Designing a minibinder against a rhodanese domain

The target is a rhodanese domain-containing protein from Planctomycetota.

Target sequence: MKRMQKVTRIVGLCLVATIGLTGCAAQDGPPITEVKSAAALQEQMAAGVMVIHALDAEHYAKGHVPGAINIDYEKMTPEMLPAEKNKPMVFYCAGGMCPVGRMAANKARSWGYTNVSVYEGGIKDWRAAGMNVEYGSEPRP

Starting binder: DQARRERALKEFSRKMKKSAWLFYFDDEEKYRDEWERFYEELTGFARKNGLYDIAEHVERNAQ

Predicted starting complex, target first:
Amino acid sequence: MKRMQKVTRIVGLCLVATIGLTGCAAQDGPPITEVKSAAALQEQMAAGVMVIHALDAEHYAKGHVPGAINIDYEKMTPEMLPAEKNKPMVFYCAGGMCPVGRMAANKARSWGYTNVSVYEGGIKDWRAAGMNVEYGSEPRP
Amino acid sequence: DQARRERALKEFSRKMKKSAWLFYFDDEEKYRDEWERFYEELTGFARKNGLYDIAEHVERNAQ
């Protein structure tokens, strides 16, 4: 039979069973990864990645990555994200000096999401690459 | 401490929104003075509030 997990389970379960829910519940997910180009983002979009614009709805309406949803970092709550903690997600914002995409990605990571990336180049890089840009307030989470 | 950082990050995001209009103009030379003020305000706020990782991000990406 499958009898093996015993050693690993004994150590891990003891740690969880102590007060781990309080202390361990605050565990961040693994470090966020970077999507380094518009082409790389396009590949992930073709594979079905969830793309999230992290600035406000006004800036989202003035141009966003096609199919991206808008979750304003200021208002972001765990209920706005998928219940599935391993759902692939890429956060972005304006690009350049704007760190808000990374800030939102780190907040998701702090909630235990395990497959979180940031597109640091943002909408600025997307436009510069000649990619299609959507306008308006749709879609929205 | 975590809650203080979160409040400072939200305020930083609000400041970013005020200046994000500069991202609609792809001519850094034309808006250099506005970019410099934006840069100084954001980095100054971030450092004053202990957001050193944020300040470093802004500084690295202002090149």

Every structure and verdict here comes from prediction, with no affinity measured.

What happens when the binder takes p.Ser13Thr and p.Ala62Leu? The mutant is inferior by the score, so the starting design remains the reference. In helix 1, Thr13 packs against target Tyr73, Glu74 and Val100, which serine only grazes. In helix 3, however, Leu62 largely loses alanine's contact with target Met97, which may outweigh that gain.

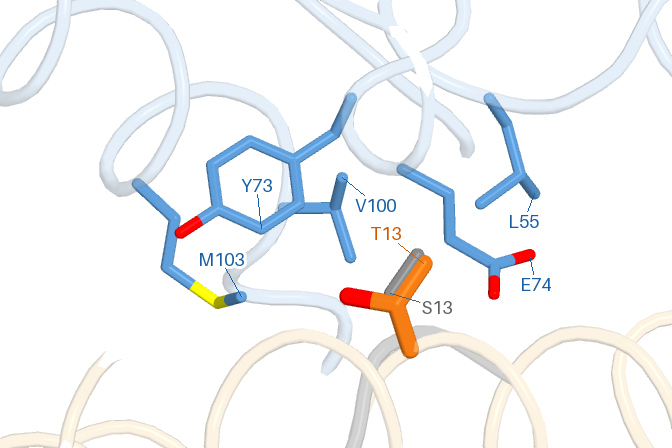
Position of p.Ser13Thr near target Tyr73, Glu74 and Val100, with the old side chain gray, the new one orange and target residues blue. Dashes in these pictures mark polar contacts in a single prediction; the discussion ignores those that don't recur across predictions.

How do p.Lys10Glu and p.Phe12Trp fare in helix 1? The calculation strongly disfavors them and finds no reliable pose. Lys10 lies against target Glu74, where another acid could be repelled, and tryptophan may be too large for Phe12's place on target Pro99 and Met103.

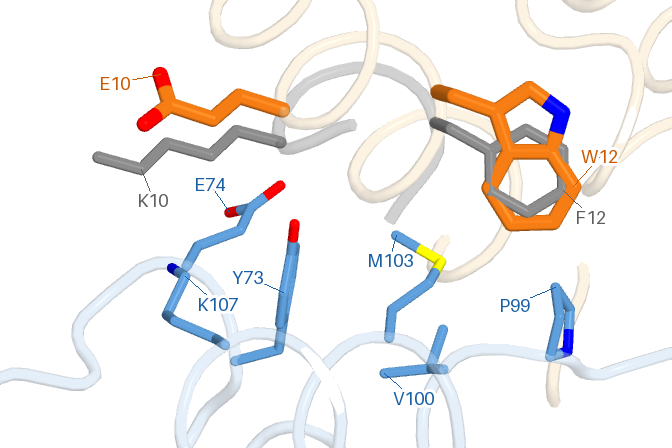
Mutations p.Phe12Trp and p.Lys10Glu beside target Glu74, Pro99 and Met103.

What about p.Leu9Phe, p.Tyr24Glu and p.Asn61Tyr? They are computed to be highly unfavorable, leaving the binder's placement uncertain. Three contacts are altered together: Leu9 with target Tyr73 and Met103, Tyr24 with target His59, and Asn61 with target Gly96. No single mutation can be blamed.

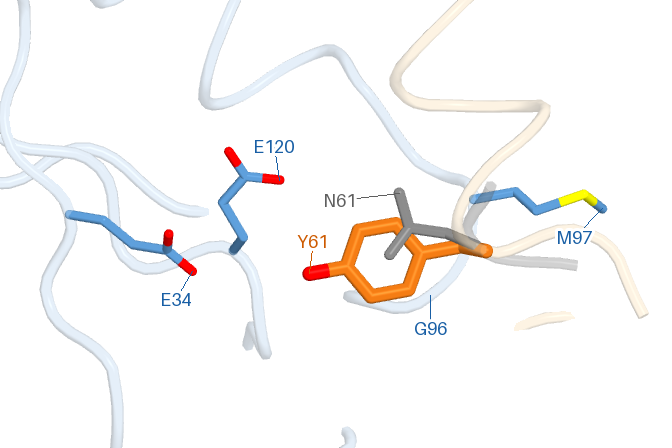
Mutation p.Asn61Tyr near target Gly96, Met97 and Glu120.

Where do p.Glu6Arg, p.Tyr24Phe and p.His57Asn lead? This mutant is far inferior by the score and has no dependable pose. Arginine replaces Glu6's salt-bridge partnership with target Lys107 by a pairing of like charges. Position 24 also loses its hydroxyl near target His59, and position 57 its ring on target Pro99.

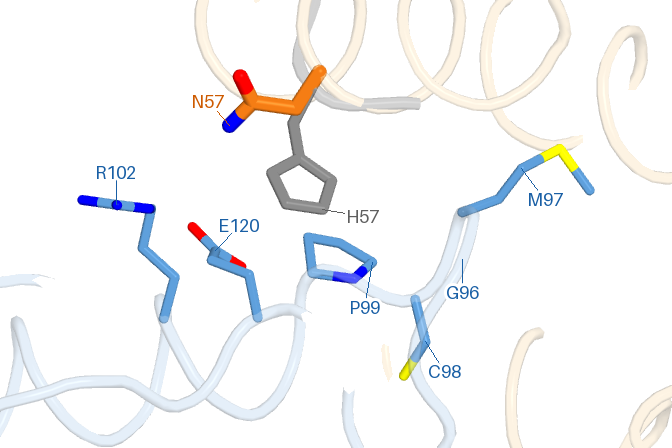
Mutation p.His57Asn, overlaid on the earlier design's pose, near target Gly96, Pro99 and Arg102.

What do p.Glu34Ala and p.Val58Ile do? The calculation favors them, and this mutant becomes the reference. Binder position 34, in helix 2, has no steady target contact either way. In helix 3, Ile58 keeps valine's contact with target Met97 and reaches Pro99 too, plausibly filling a hydrophobic gap. Binder Tyr24 and His57 also gain hydrogen bonds to the target backbone, at His59 and Gly96 respectively.

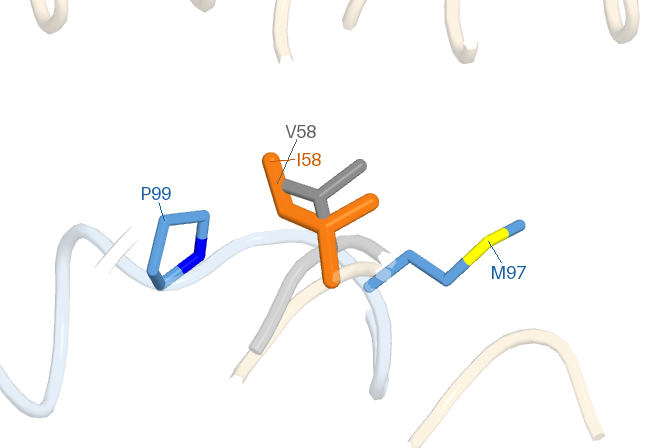
Mutation p.Val58Ile beside target Met97 and Pro99.

How do two tryptophans, p.Met16Trp and p.Phe38Trp, compare? They are computed to be very unfavorable. Trp16 adds target Met97 and Pro99 to methionine's contacts with Cys98 and Val100, but Trp38 in helix 2 leaves Met97. Binder Phe23 loses target Ala94 and Gly95, and Tyr24 its hydrogen bond, suggesting that the bulk disturbs the surrounding fit.

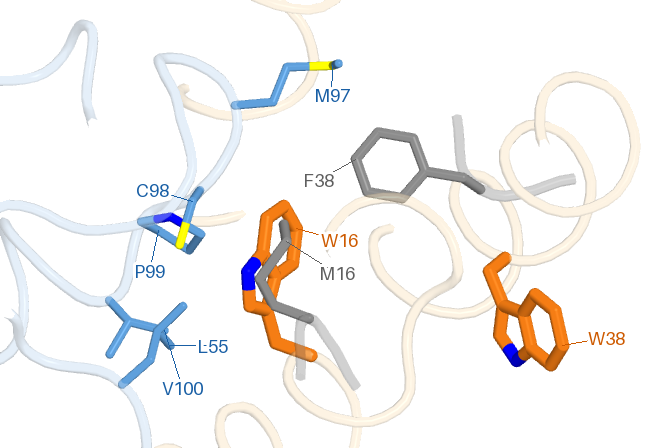
Mutations p.Met16Trp and p.Phe38Trp with target Met97, Cys98, Pro99 and Val100.

What follows from p.Arg14Leu and p.Glu28Met? The calculation heavily disfavors the pair, and no convincing pose emerges. Arg14 only brushes target Glu74 in the reference, while Glu28 in helix 2 forms a salt bridge with target Lys124. Both mutations erase a charge that complements the target.

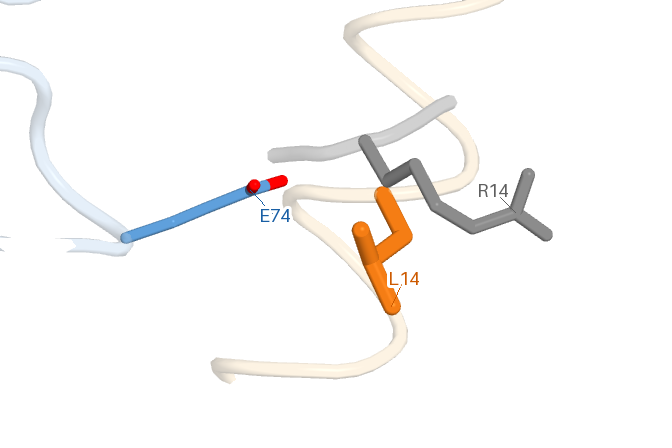
Mutation p.Arg14Leu near target Glu74.

And p.Phe25Val with p.Phe38Met? This mutant is superior by the score and becomes the reference. Loop position 25 makes no lasting target contact before or after, and Met38 lies on target Met97 as phenylalanine does. Binder Lys10 gains contact with target Glu74, but the contacts explain little here.

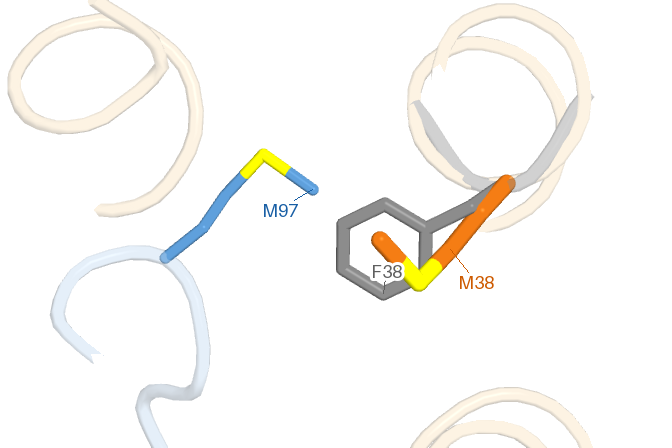
Mutation p.Phe38Met beside target Met97.

What comes of p.Lys18Gly, p.Glu40Asn and p.His57Ile? They are computed to be favorable, and all three carry forward. Positions 18 and 40 lack steady target contacts. Ile57 trades histidine's contacts with target Gly96 and Pro99 for packing on Arg102, perhaps along its aliphatic stem. Binder Asn61 now bonds to the Gly96 backbone, while Lys17 reaches target Leu55 and Phe23 reaches target Lys124.

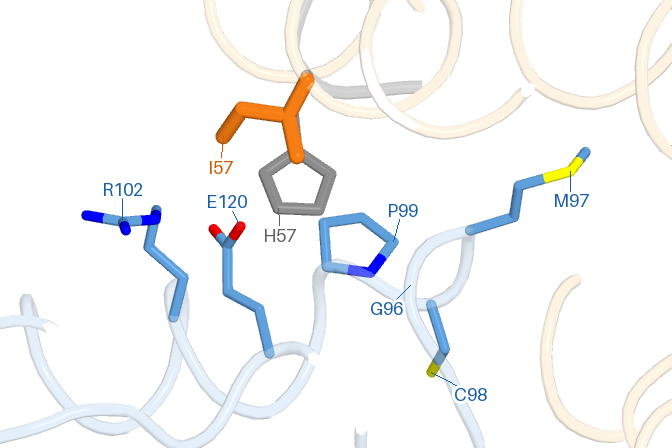
Mutation p.His57Ile with target Gly96, Pro99 and Arg102.

How does the reference respond to p.Glu11Lys and p.Ile57Tyr? The calculation disfavors this mutant. Position 11 stays clear of the target. Tyr57 keeps target Arg102, adds Met97 and Pro99, and hydrogen-bonds to Glu120. Yet binder Ser13 and Arg14 lose contacts with target Glu74, and Phe23 loses target Lys124, so the local gain may cost fit elsewhere.

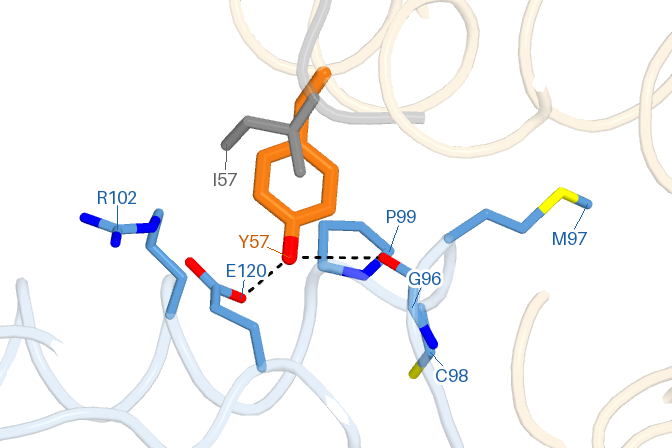
Mutation p.Ile57Tyr among target Met97, Pro99, Arg102 and Glu120.

What if p.Gly18Lys and p.Met38Phe restore two starting residues? The mutant is about level by the score, and the reference stays. Lys18 makes no steady target contact, and Phe38 takes methionine's place on target Met97, though binder Phe23 loses target Lys124. Either residue seems acceptable at each position.

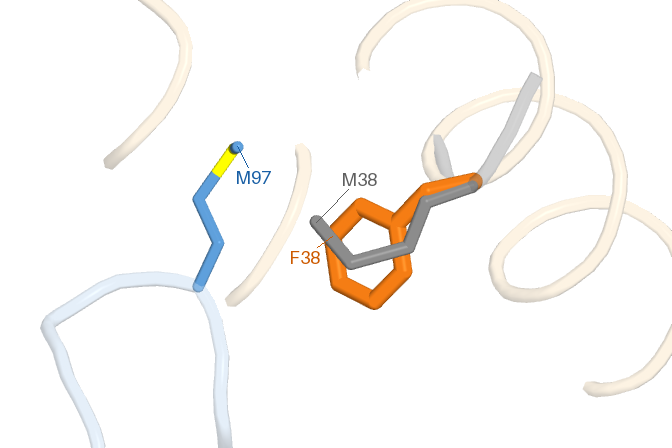
Mutation p.Met38Phe beside target Met97.

What is the effect of p.Ala20Ser, p.Met38Glu and p.Ile58Ala? It is computed to be severely unfavorable, with no trustworthy pose. Ala20 against target His59 turns polar, an acid replaces Met38 beside target Met97, and position 58 loses the bulk that covers target Met97 and Pro99. All three reduce hydrophobic character at the interface.

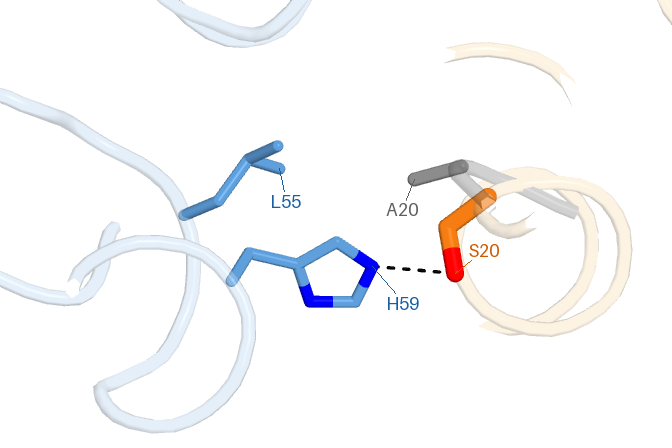
Mutation p.Ala20Ser near target Leu55 and His59.

How about p.Phe12Ser, p.Ile57Met and p.Ala62Val? The mutant is much inferior by the score, and its placement is unresolved. Serine cannot supply Phe12's broad cover of target Pro99 and Met103. That is a plausible cause, although the contacts of Ile57 with target Arg102 and Ala62 with target Met97 are also altered.

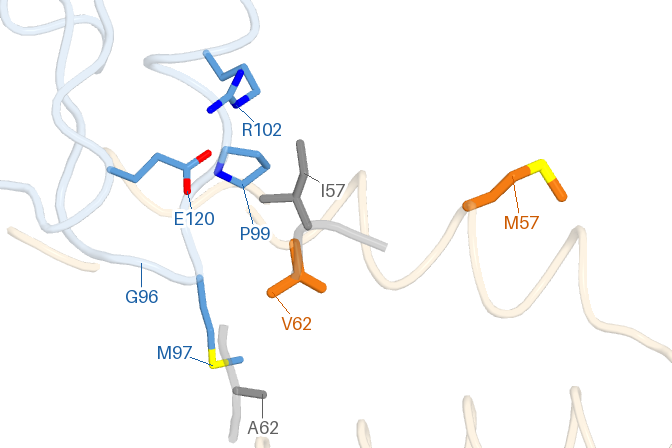
Mutations p.Ile57Met and p.Ala62Val, overlaid on the earlier design's pose, near target Met97 and Arg102.

What do we get from p.Ala20Gly, p.Phe23Ile and p.Asn61Asp? The calculation sharply disfavors them and settles on no pose. Glycine removes the methyl group on target His59. Isoleucine replaces a ring that touches target Ala94, Gly95, Met97, Cys98 and Lys124. Aspartate lacks the amide with which Asn61 can donate hydrogen bonds to target Gly96 and Glu120.

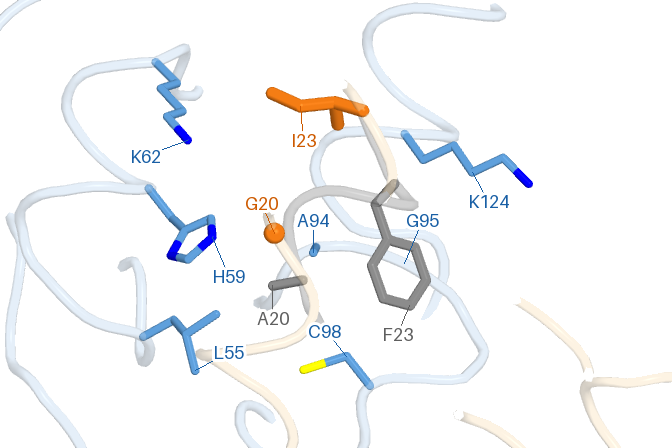
Mutations p.Phe23Ile and p.Ala20Gly, overlaid on the earlier design's pose, near target His59, Ala94, Cys98 and Lys124.

Where do p.Lys17Tyr, p.Ala20Leu and p.Asn61Ser leave us? They are computed to be markedly unfavorable. Tyr17 gains target His59 and a bond to the Asp56 backbone but forfeits lysine's salt bridges with Asp72 and Glu74. Leu20 adds target Leu55, and Ser61 bonds to target Gly96 but no longer to Glu120. Binder Leu9 and Phe12 both lose target Met103, so the new contacts seem poor compensation.

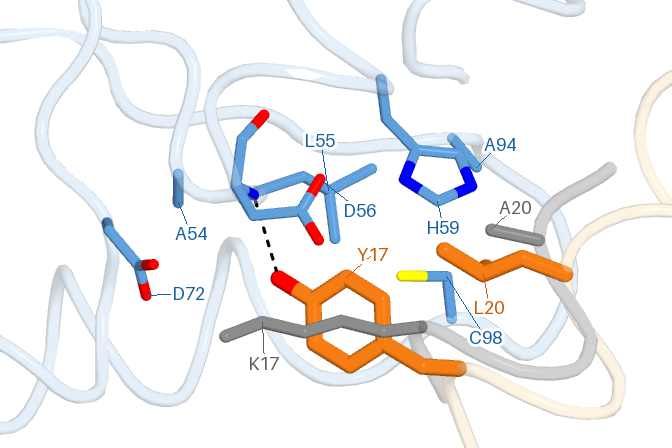
Mutations p.Lys17Tyr and p.Ala20Leu with target Leu55, Asp56, His59 and Asp72.

What happens with p.Ile54Leu and p.Ile57Tyr in helix 3? This mutant is far inferior by the score. Leu54 retains target Pro99 and Met103, and Tyr57 again reaches target Glu120. The same contacts with target Glu74 and Lys124 disappear as in the earlier Tyr57 mutant, which implicates tyrosine, though neither mutant tests it alone.

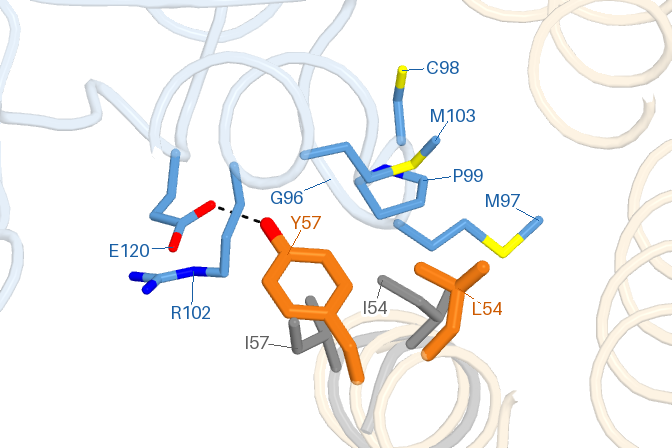
Mutations p.Ile57Tyr and p.Ile54Leu with target Pro99, Arg102, Met103 and Glu120.

How do p.Leu9Met, p.Phe23Tyr and p.Tyr24Ala fare? They are strongly disfavored by the calculation, and the binder shifts. Met9 only skims target Tyr73 and Met103, where leucine packs. Positions 23 and 24 lose all steady target contacts, including Tyr24's with His59, Lys62 and Ile123. This aromatic pair probably anchors the end of helix 1.

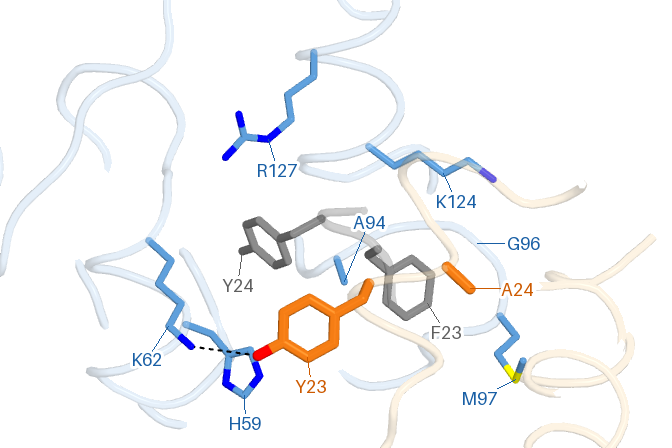
Mutations p.Phe23Tyr and p.Tyr24Ala near target His59, Lys62, Ala94 and Lys124.

What about p.Phe12Ile with p.Lys17Leu? The pair is computed to be deeply unfavorable, yielding no credible pose. Isoleucine offers target Pro99 and Met103 less surface than the ring does, and leucine cannot form Lys17's salt bridges with target Asp72 and Glu74.

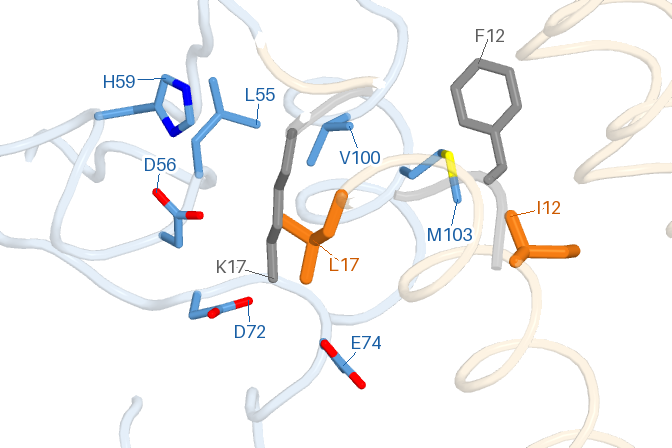
Mutations p.Lys17Leu and p.Phe12Ile near target Asp72, Glu74 and Met103.

What do p.Lys10Met and p.Asn61Lys bring? The mutant is greatly inferior by the score. Met10 packs on target Glu74, which lysine only grazes in the reference. Lys61 forms a salt bridge with target Glu34 but gives up asparagine's hydrogen bonds to target Gly96 and Glu120, which may matter more.

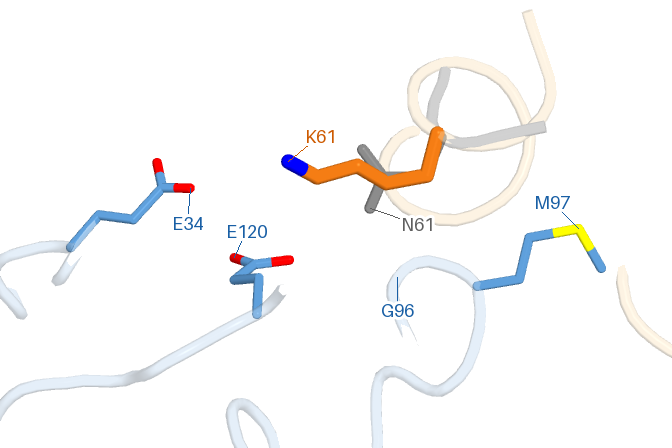
Mutation p.Asn61Lys with target Glu34, Gly96 and Glu120.

The best design carries p.Lys18Gly, p.Phe25Val, p.Glu34Ala, p.Phe38Met, p.Glu40Asn, p.His57Ile and p.Val58Ile. It is far superior to the start by the score, with a confidently predicted interface.

Final binder: DQARRERALKEFSRKMKGSAWLFYVDDEEKYRDAWERMYNELTGFARKNGLYDIAEIIERNAQ

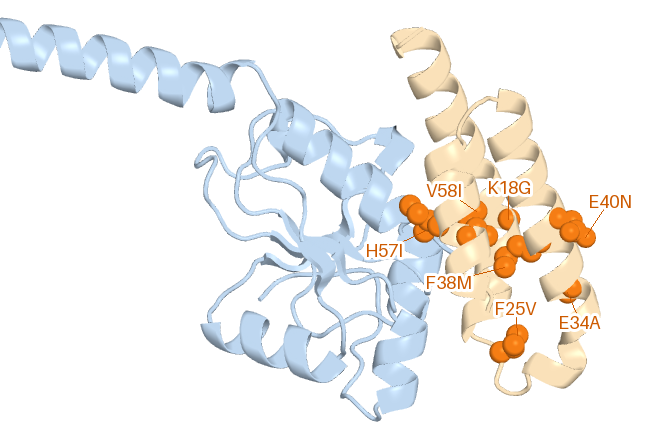
The final complex, with the target pale blue, the binder pale orange and side chains that differ from the start as orange spheres.

So what does this target want? Although the mutations always come in groups, the predictions favor close hydrophobic cover from target Met97 to Met103. The binder supplies it with Leu9, Phe12 and Met16 in helix 1, Trp35, Tyr39 and Met38 or Phe38 in helix 2, and Ile54, Ile57, Ile58 and a small Ala62 in helix 3. Around target His59 and Ala94, they favor a small Ala20 followed by aromatic Phe23 and Tyr24.

They also favor complementary polar groups: binder Arg14 and Lys17 at the target's acidic Asp72 and Glu74 patch, Glu28 facing target Lys124, Arg60 facing target Glu120, and the Asn61 amide bonding to target Gly96 and Glu120. They argue against removing these charge pairs, making the hydrophobic contacts polar, or adding bulky rings whose extra contacts come at the expense of others.